Reading a computed minibinder against a DUF7668 domain, edit by edit

The target is a DUF7668 domain-containing protein from Micrococcales, and the sequence below may be one domain of it. The binder is a 63-residue minibinder built from three helices.

Target sequence: MNVIRPPEGEEEGPIPLAWRPTLTAIVDSLVRRDPVVAQHLQDVERVSDAVRDQCVEALAAYGDIEFVRLPKSSWDSSVCQKWGDYWRCYIDLWTAQEGRSDLVLEVTARVTPNGFRFAVGSAYVP

Starting design: NKREERREKYLQKYIEKSEKLMKSGKVDPEEVEEVLKRYKEAEDEEARKYLFRQFRRIIEKAE

Structure prediction before any mutation:
């Protein structure tokens, strides 16, 4: 579903359209195994070595599986939820072999004067 | 199957974290028990994923 605003209450809802390019670029960076995750994305907080290592390890430990760029259909299942004054985005990662994987990337979104700022959190299998 | 194995691996990791927090008094054991019961009883993938996120929320607020 294509929505413009994130959920205002505690309910989970679709990822807003405006956030999708940045979230896609973050996933692309992880899939490419960039030495510095999302280095040239101005709306993404610097990713610490600890967060990068956790995410890379989660992808590698998933198995002999090729993670790929998010397809357009990925937004049918990924959700976000408000946590006080920010949102947590739960992005389903996709693979060549399985399609949608069990692995989720968690990214936070915060309002800034100029829009939104994103921070990579962790990857895990719920 | 592989999906169940992956889920169990991450679940066990967070169960261990919750046990440490309960022993130190930082997390309510009843709250953990209730969310894990609901997680194990979940009838579909979306409910299970939601409950796992709630379990993580309890732990992360306490860490």
């Amino acid at each position: 579903m294509n929505v413009i605003r994130p959920p205002e209450g505690e309910e989970e809802g679709p990822i807003p359209l405006a956030w999708r390019p940045t979230l896609t670029a973050i996933v692309d960076s992880l899939v490419r195994r960039d030495p510095v995750v999302a280095q040239h994305l101005q709306d993404v907080e610097r990713v610490s070595d600890a967060v990068r290592d956790q995410c890379v390890e989660a992808l590698a430990a998933y198995g002999d599986i090729e993670f790929v760029r998010l397809p357009k259909s990925s937004w049918d299942s990924s959700v976000c939820q408000k946590w006080g004054d920010y949102w947590r985005c739960y992005i389903d990662l996709w693979t060549a072999q399985e399609g949608r994987s069990d692995l989720v990337l968690e990214v936070t979104a915060r309002v800034t004067p100029n829009g939104f700022r994103f921070a990579v959190g962790s990857a895990y299998v719920p | 199957n592989k999906r169940e194995e992956r889920r169990e691996k991450y679940l066990q990791k967070y169960i261990e974290k919750s046990e440490k927090l309960m022993k130190s008094g930082k997390v309510d054991p009843e709250e953990v028990e209730e969310v894990l019961k609901r997680y194990k009883e979940a009838e579909d993938e979306e409910a299970r994923k939601y409950l796992f996120r709630q379990f993580r929320r309890i732990i992360e607020k306490a860490e």

The starting design sits on the target mainly through helices 1 and 3. On helix 1, the binder's Arg3 pairs with the target's Glu98 and Asp102, Arg6 hydrogen-bonds to Tyr62, and Arg7 and Tyr10 rest against Val125, with Tyr10 also touching Tyr124. Helix 3 carries a long charged row: Glu45 pairs with the target's Arg100, Lys49 with Asp92, Arg53 with Glu12, Arg56 with Glu106 and Glu60 with Arg88. Among them, Phe52 lies on Tyr124 and Pro126, and Arg57 lies on Trp83. The target surface is therefore a mix of acidic residues, a few basic ones, and exposed aromatic and proline side chains. Structures and outcomes alike are model predictions, so experiments could tell a different story.

1. The first variant is p.Arg3Asn, made on the starting design. Arg3 is on helix 1, where it forms salt bridges with the target's Glu98 and Asp102 and lies against Asp102. The edit swaps a long, positively charged side chain for a short, neutral one. It is predicted to be strongly damaging, so the starting design remains the best design so far. Asn3 has no reliably placed contacts in the model. The likely reason is the lost positive charge, since Asn cannot form a salt bridge with either acid.

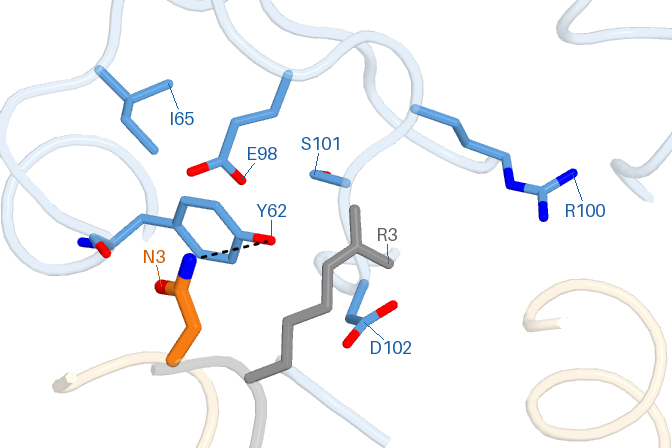
Close-up of p.Arg3Asn, with the old side chain in gray, the new one in orange and the target's Tyr62, Ile65, Glu98, Arg100, Ser101 and Asp102 in blue. These views use one predicted model apiece and draw its polar contacts as dashes; the text counts only contacts that most of the models share.

2. Next comes p.Glu46Asp, again on the starting design. Glu46 is on helix 3 and has only a marginal contact with the target's Arg100. The edit keeps the negative charge and shortens the side chain. It is predicted to be helpful, and the design carrying Asp46 becomes the best design so far. Asp46 now forms a salt bridge with Arg100, though it also sits near the like-charged Asp92. Elsewhere, the binder's Arg7 gains a salt bridge with Asp102, and Lys49 gains a hydrogen bond to the backbone of Ser101 and contact with Asp102. The new charge pair with Arg100 may account for the gain.

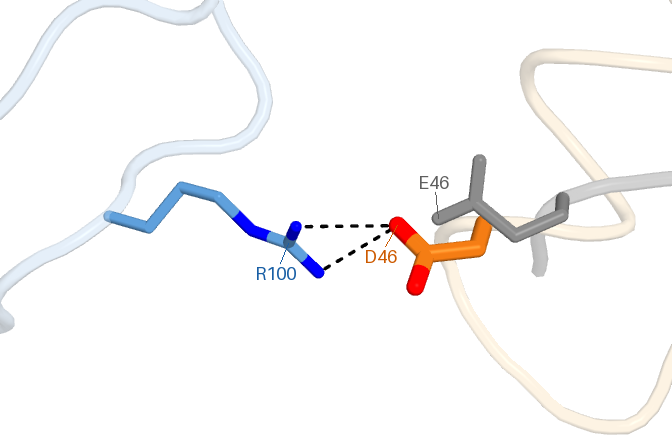
Close-up of p.Glu46Asp, with the target's Arg100.

3. This variant adds two helix 3 edits to the best design so far, p.Arg53Met and p.Arg57Lys. Arg53 pairs with the target's Glu12 and packs against Tyr90. Arg57 pairs with Glu10, lies along Glu10, Gln81 and Trp83, and hydrogen-bonds to Gln81 and to the backbone of Lys82. Together the edits are predicted to be severely harmful, and neither is kept. Met53 touches Tyr90 and Pro126 but has no charge to offer Glu12. Lys57 keeps its salt bridge with Glu10 and its contact with Trp83, while losing the hydrogen bonds. The missing Glu12 pair is a plausible cause, but this variant alone cannot divide the blame.

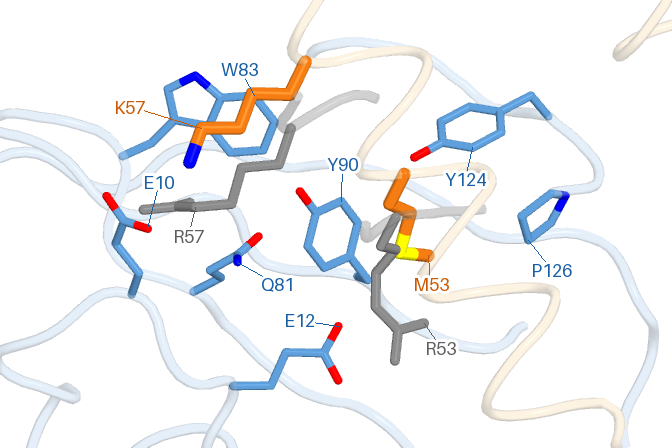
Close-up of p.Arg57Lys and p.Arg53Met, with the target's Glu10, Glu12, Gln81, Trp83, Tyr90, Tyr124 and Pro126.

4. Here p.Lys2Leu and p.Arg57Lys are made together on the best design so far, which still has Arg53. Lys2, on helix 1, only grazes the target's Ala61. Arg57 has the same contacts with Glu10, Gln81, Lys82 and Trp83 as before. The pair is predicted to be advantageous, and both edits are carried forward. Leu2 still only grazes Ala61, while Lys57 keeps the Glu10 salt bridge and the Trp83 contact and hydrogen-bonds to the backbone of Glu10. The binder's Arg48 also gains a salt bridge with Asp102. Which edit deserves the credit is open, but the result shows that Lys57 is not harmful in every setting, which turns suspicion for the previous variant toward Met53.

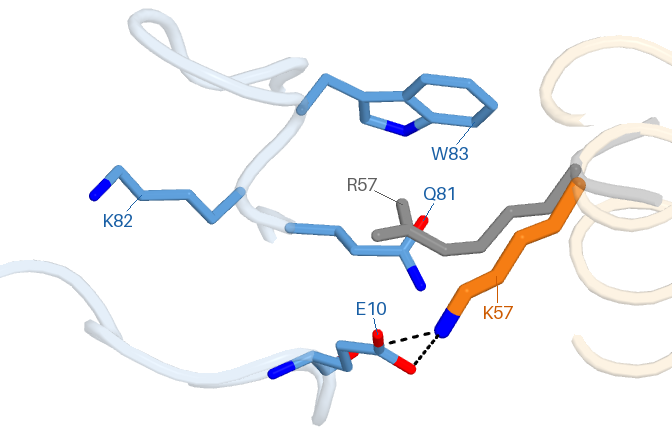
Close-up of p.Arg57Lys, with the target's Glu10, Gln81, Lys82 and Trp83.

5. The edit p.Asn1Ser changes the first residue of the best design so far. Asn1 lies in the loop ahead of helix 1 and has no steady contact with the target. The swap trades one small polar side chain for another, and it is predicted to be harmless, making no real difference; Asn1 stays. Ser1 finds no steady contact either, which fits a position that takes little part in the interface.

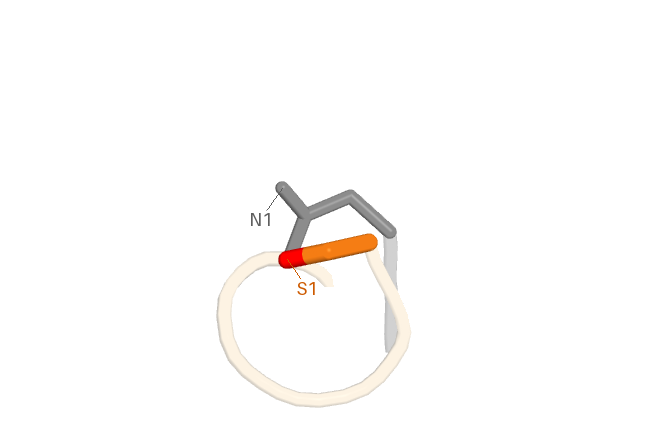
Close-up of p.Asn1Ser, with no target residue close enough to be drawn.

6. In p.Lys49Gln, the edit falls in the middle of helix 3. In the best design so far, Lys49 pairs with the target's Asp92, hydrogen-bonds to the backbone of Ser101, and lies against Asp102, Val104 and Pro126. Gln is polar but uncharged. The change is predicted to be harmful, and Lys49 is retained. Gln49 keeps only its contact with Pro126, and the binder's Arg3 and Arg6 rearrange around Tyr62 and Asp102. Losing a positive charge beside two acids, Asp92 and Asp102, probably explains the result.

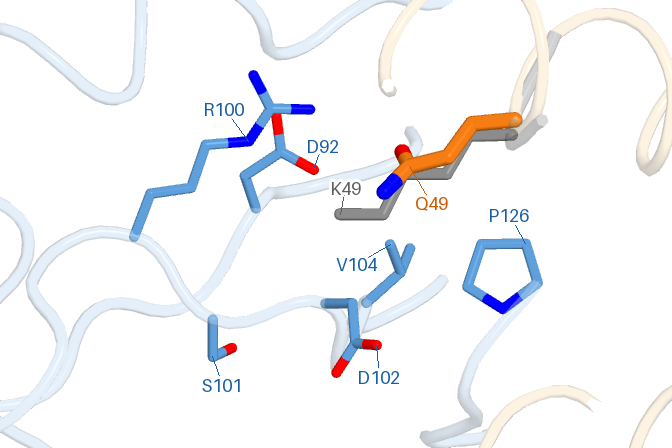
Close-up of p.Lys49Gln, with the target's Asp92, Arg100, Ser101, Asp102, Val104 and Pro126.

7. Now p.Glu45Met, near the start of helix 3, on the best design so far. Glu45 has mixed surroundings: it pairs with the target's Arg100 and hydrogen-bonds to the backbone of Asp102, yet its negative charge sits close to that of Asp102. Met gives up both the charge and the polar contacts. The edit is predicted to be advantageous, and Met45 joins the best design so far. Met45 spreads over Arg100, Ser101 and Asp102. Meanwhile the binder's Phe52 regains contact with Tyr124, and Arg7 loses its salt bridge with Asp102. Relief from the repulsion with Asp102 may outweigh the lost salt bridge.

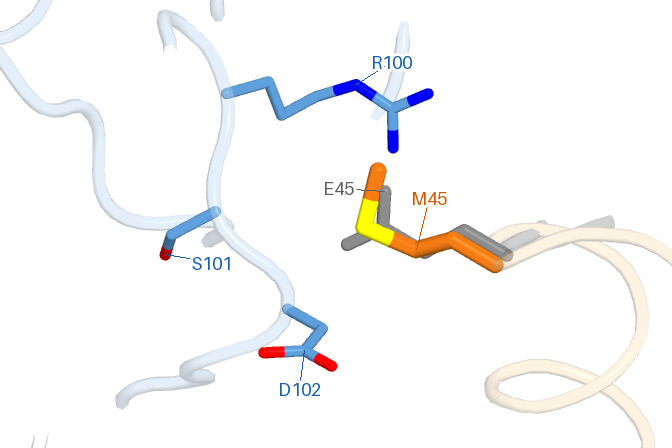
Close-up of p.Glu45Met, with the target's Arg100, Ser101 and Asp102.

8. Two neighbors on helix 3 change together: p.Arg56Tyr and p.Lys57Arg. In the best design so far, Arg56 pairs with the target's Glu106 and hydrogen-bonds to Tyr124, although it lies near the like-charged Arg88. Lys57 pairs with Glu10 and packs on Trp83. The combination is predicted to be damaging, so both original residues stay. Tyr56 hydrogen-bonds to Arg88 and Glu106 and packs on Tyr90 and Glu106. Arg57 takes up contacts with Glu10, Gln81, Lys82 and Trp83. A neutral Tyr cannot replace the salt bridge with Glu106, which may be the main loss, but the two edits are not separated here.

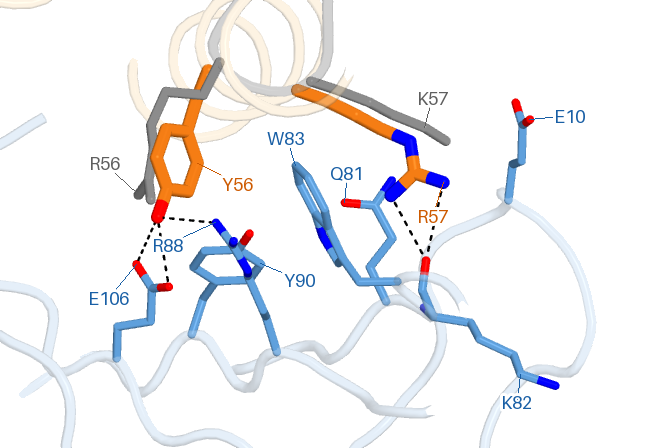
Close-up of p.Arg56Tyr and p.Lys57Arg, with the target's Glu10, Gln81, Lys82, Trp83, Arg88, Tyr90 and Glu106.

9. The edit p.Arg3Lys returns to helix 1. In the best design so far, Arg3 pairs with the target's Glu98, packs on Tyr62 and hydrogen-bonds to its backbone. Lys is also positively charged, but has a different head group. This edit is predicted to be helpful, and Lys3 is carried forward. Lys3 pairs with Asp102 and packs on Tyr62 and Val125, and its own backbone hydrogen-bonds to the backbone of Ala61. Keeping a positive charge near the target's acids fits the result, though the contacts do not settle why Lys should beat Arg.

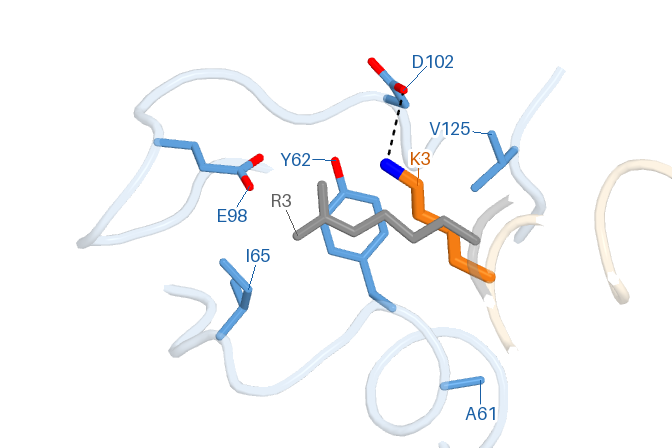
Close-up of p.Arg3Lys, with the target's Ala61, Tyr62, Ile65, Glu98, Asp102 and Val125.

10. At the other end of the chain, p.Glu63Gln edits the last residue of the best design so far. Glu63 is in a loop and has no steady contact with the target. Gln is similar in size but neutral. The edit is predicted to be tolerated, with no meaningful change, and Glu63 stays. Gln63 makes no steady contact either, so the charge at this position appears to matter little.

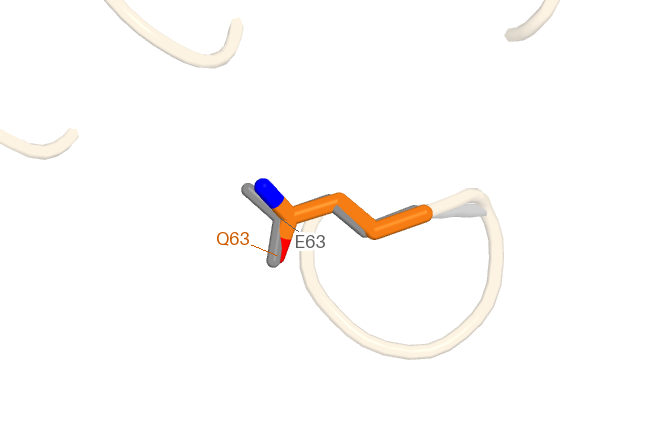
Close-up of p.Glu63Gln, with no target residue close enough to be drawn.

11. With p.Arg7Lys, one positive side chain replaces another on helix 1. In the best design so far, Arg7 packs on the target's Val125 and Pro126. The edit is predicted to be harmless, leaving the design about where it was, and Arg7 is kept. Lys7 packs on the same two residues. Elsewhere, the binder's Arg6 gains a hydrogen bond to the backbone of Gln54, while Arg48 loses one to the backbone of Pro126. Both side chains are long and positively charged, which probably explains why they are interchangeable here.

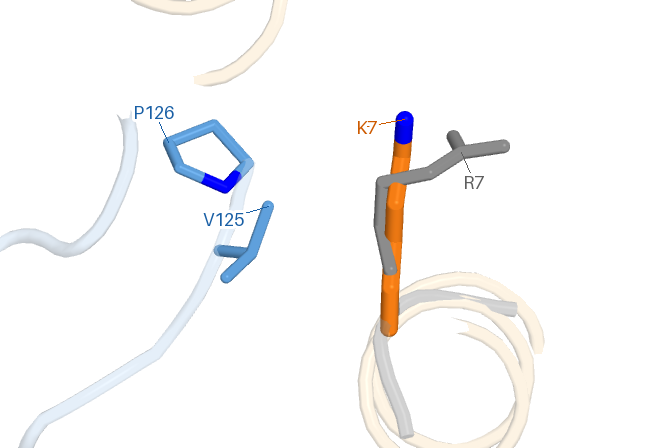
Close-up of p.Arg7Lys, with the target's Val125 and Pro126.

12. The edit p.Lys57Arg is now made alone on the best design so far. Lys57 pairs with the target's Glu10, hydrogen-bonds to its backbone, and packs on Glu10 and Trp83. The outcome is predicted to be neutral, and Lys57 stays. Arg57 keeps the salt bridge and the Trp83 contact, and adds hydrogen bonds to Gln81 and to the backbone of Lys82. The extra contacts bring no predicted gain. What the two residues share, a positive charge beside Glu10, seems to be enough.

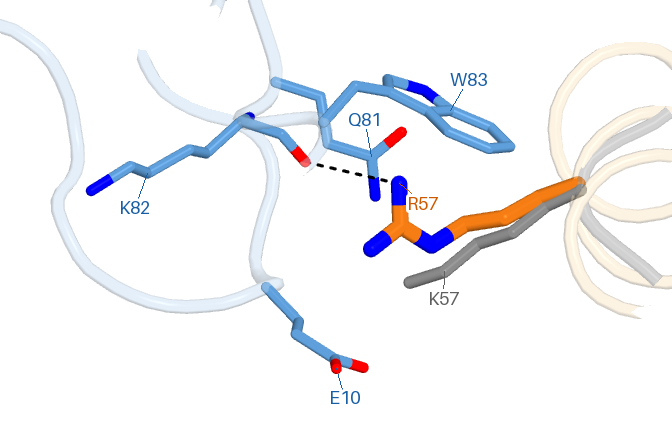
Close-up of p.Lys57Arg, with the target's Glu10, Gln81, Lys82 and Trp83.

13. On helix 1, p.Leu2Phe enlarges a hydrophobic side chain. Leu2 packs on the target's Ala61 in the best design so far. The larger aromatic ring is predicted to be harmful, and Leu2 is retained. Phe2 has only a marginal contact with Ala61, and the neighboring Lys3 loses its backbone hydrogen bond with that same residue. Phe may simply be too bulky to settle well beside the small Ala61.

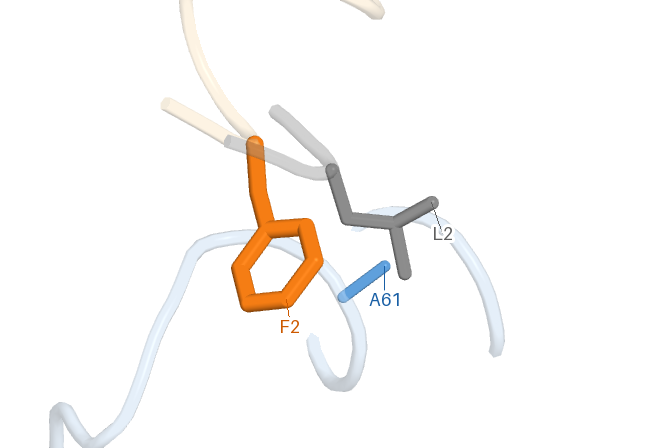
Close-up of p.Leu2Phe, with the target's Ala61.

14. This variant makes p.Arg56Tyr by itself on the best design so far. Arg56 pairs with the target's Glu106 and hydrogen-bonds to Tyr124, with Arg88 nearby. Alone, the edit is predicted to be severely damaging, and Arg56 stays. Tyr56 is hardly idle: it hydrogen-bonds to Arg88 and Glu106 and packs on both, as well as on Tyr90. Still, it is neutral, and the lost salt bridge with Glu106 is the likeliest cause. The binder's Lys61 also loses its contact with Trp83.

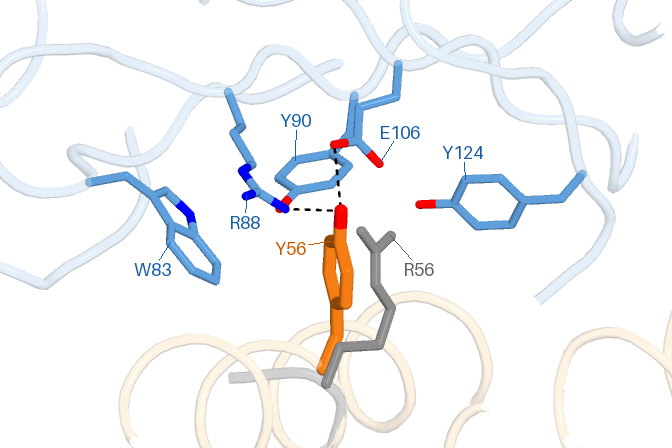
Close-up of p.Arg56Tyr, with the target's Trp83, Arg88, Tyr90, Glu106 and Tyr124.

15. For p.Arg53Leu, the best design so far has Arg53 paired with the target's Glu12 and packed on Glu12 and Tyr90. Leu is hydrophobic and shorter. The edit is predicted to be strongly harmful, and Arg53 remains. Leu53 keeps Tyr90 but loses Glu12 altogether. Contacts made by the binder's Arg7, Arg48 and Lys49 thin out too. An uncharged side chain cannot pair with Glu12, which probably matters most.

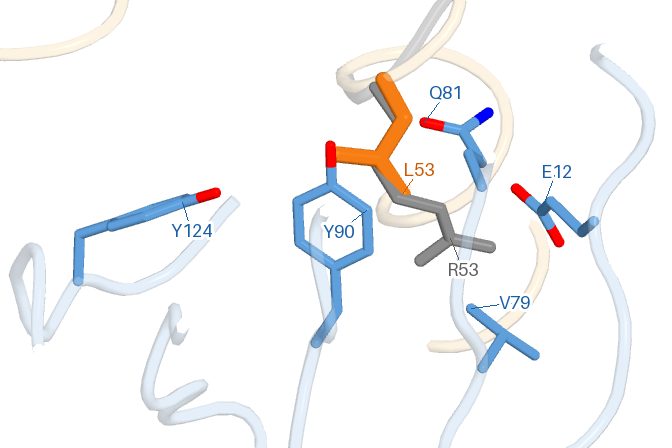
Close-up of p.Arg53Leu, with the target's Glu12, Val79, Gln81, Tyr90 and Tyr124.

16. The edit p.Phe52Val trims an aromatic side chain on helix 3. In the best design so far, Phe52 packs on the target's Tyr124 and Pro126. Val is also hydrophobic, but much smaller. The edit is predicted to be severely damaging, and Phe52 stays. Val52 touches the same two residues, so the list of partners does not explain the drop. A smaller side chain probably covers less of that surface. On helix 1, Leu2 and Lys3 also lose contacts with Ala61 and Tyr62, while Arg6 gains some with Tyr62.

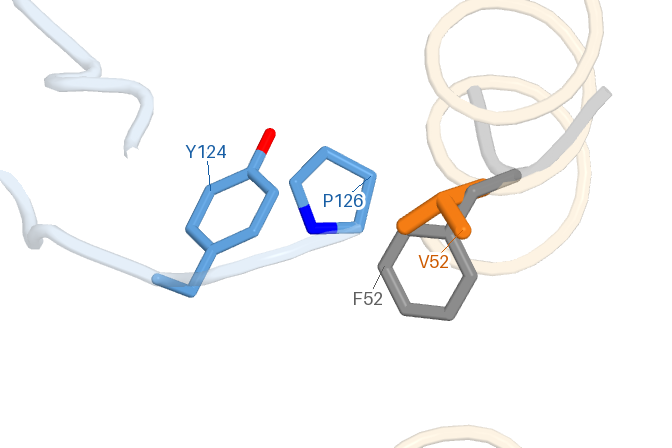
Close-up of p.Phe52Val, with the target's Tyr124 and Pro126.

The overall best is the design that emerged from variant 9. It differs from the start by p.Lys2Leu, p.Arg3Lys, p.Glu45Met, p.Glu46Asp and p.Arg57Lys, and is predicted to be far better than the starting design.

Final design: NLKEERREKYLQKYIEKSEKLMKSGKVDPEEVEEVLKRYKEAEDMDARKYLFRQFRKIIEKAE

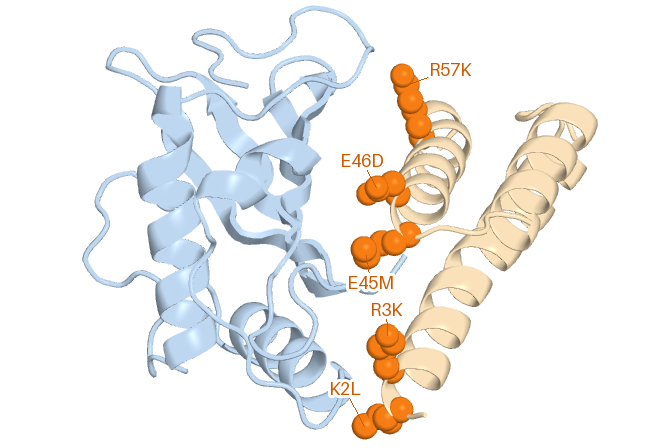
The whole final complex, with the target in pale blue, the binder in pale orange, and the side chains that differ from the start as orange spheres.

What does this target want from a binder? Above all, the predictions favor positive charge opposite its acidic residues. On helix 3, Arg53 faces Glu12, Arg56 faces Glu106 and Lys49 faces Asp92; every neutral replacement tried at these positions did worse, although Met53 and one of the two Tyr56 variants came with a second edit. Position 3 also favors a positive side chain near Glu98 and Asp102, with Lys ahead of Arg and Asn far behind. At positions 7 and 57, Lys and Arg are predicted to serve about equally well.

Around the target's Arg100 and Asp102, the picture is more selective. The predictions favor Asp over Glu at position 46, where it pairs with Arg100, and Met over Glu at position 45, beside Asp102. A negative charge is therefore useful only where it meets Arg100 without too much repulsion from the acids nearby.

Hydrophobic contacts depend on size. Position 52 favors a full Phe against Tyr124 and Pro126, and Val is a poor substitute. Position 2, beside Ala61, favors Leu over Phe. Leu2 arrived together with Lys57, but since Lys57 and Arg57 later scored alike, Leu2 probably brought most of that gain.

The things to avoid are neutral side chains opposite Glu12, Asp92 or Glu106, a shrunken position 52, and an oversized position 2. The chain ends, at positions 1 and 63, accepted the mild swaps tried there and look like poor places to seek improvement. A longer list of contacts is also no guarantee: Tyr56 and Arg57 both gained partners without any predicted benefit.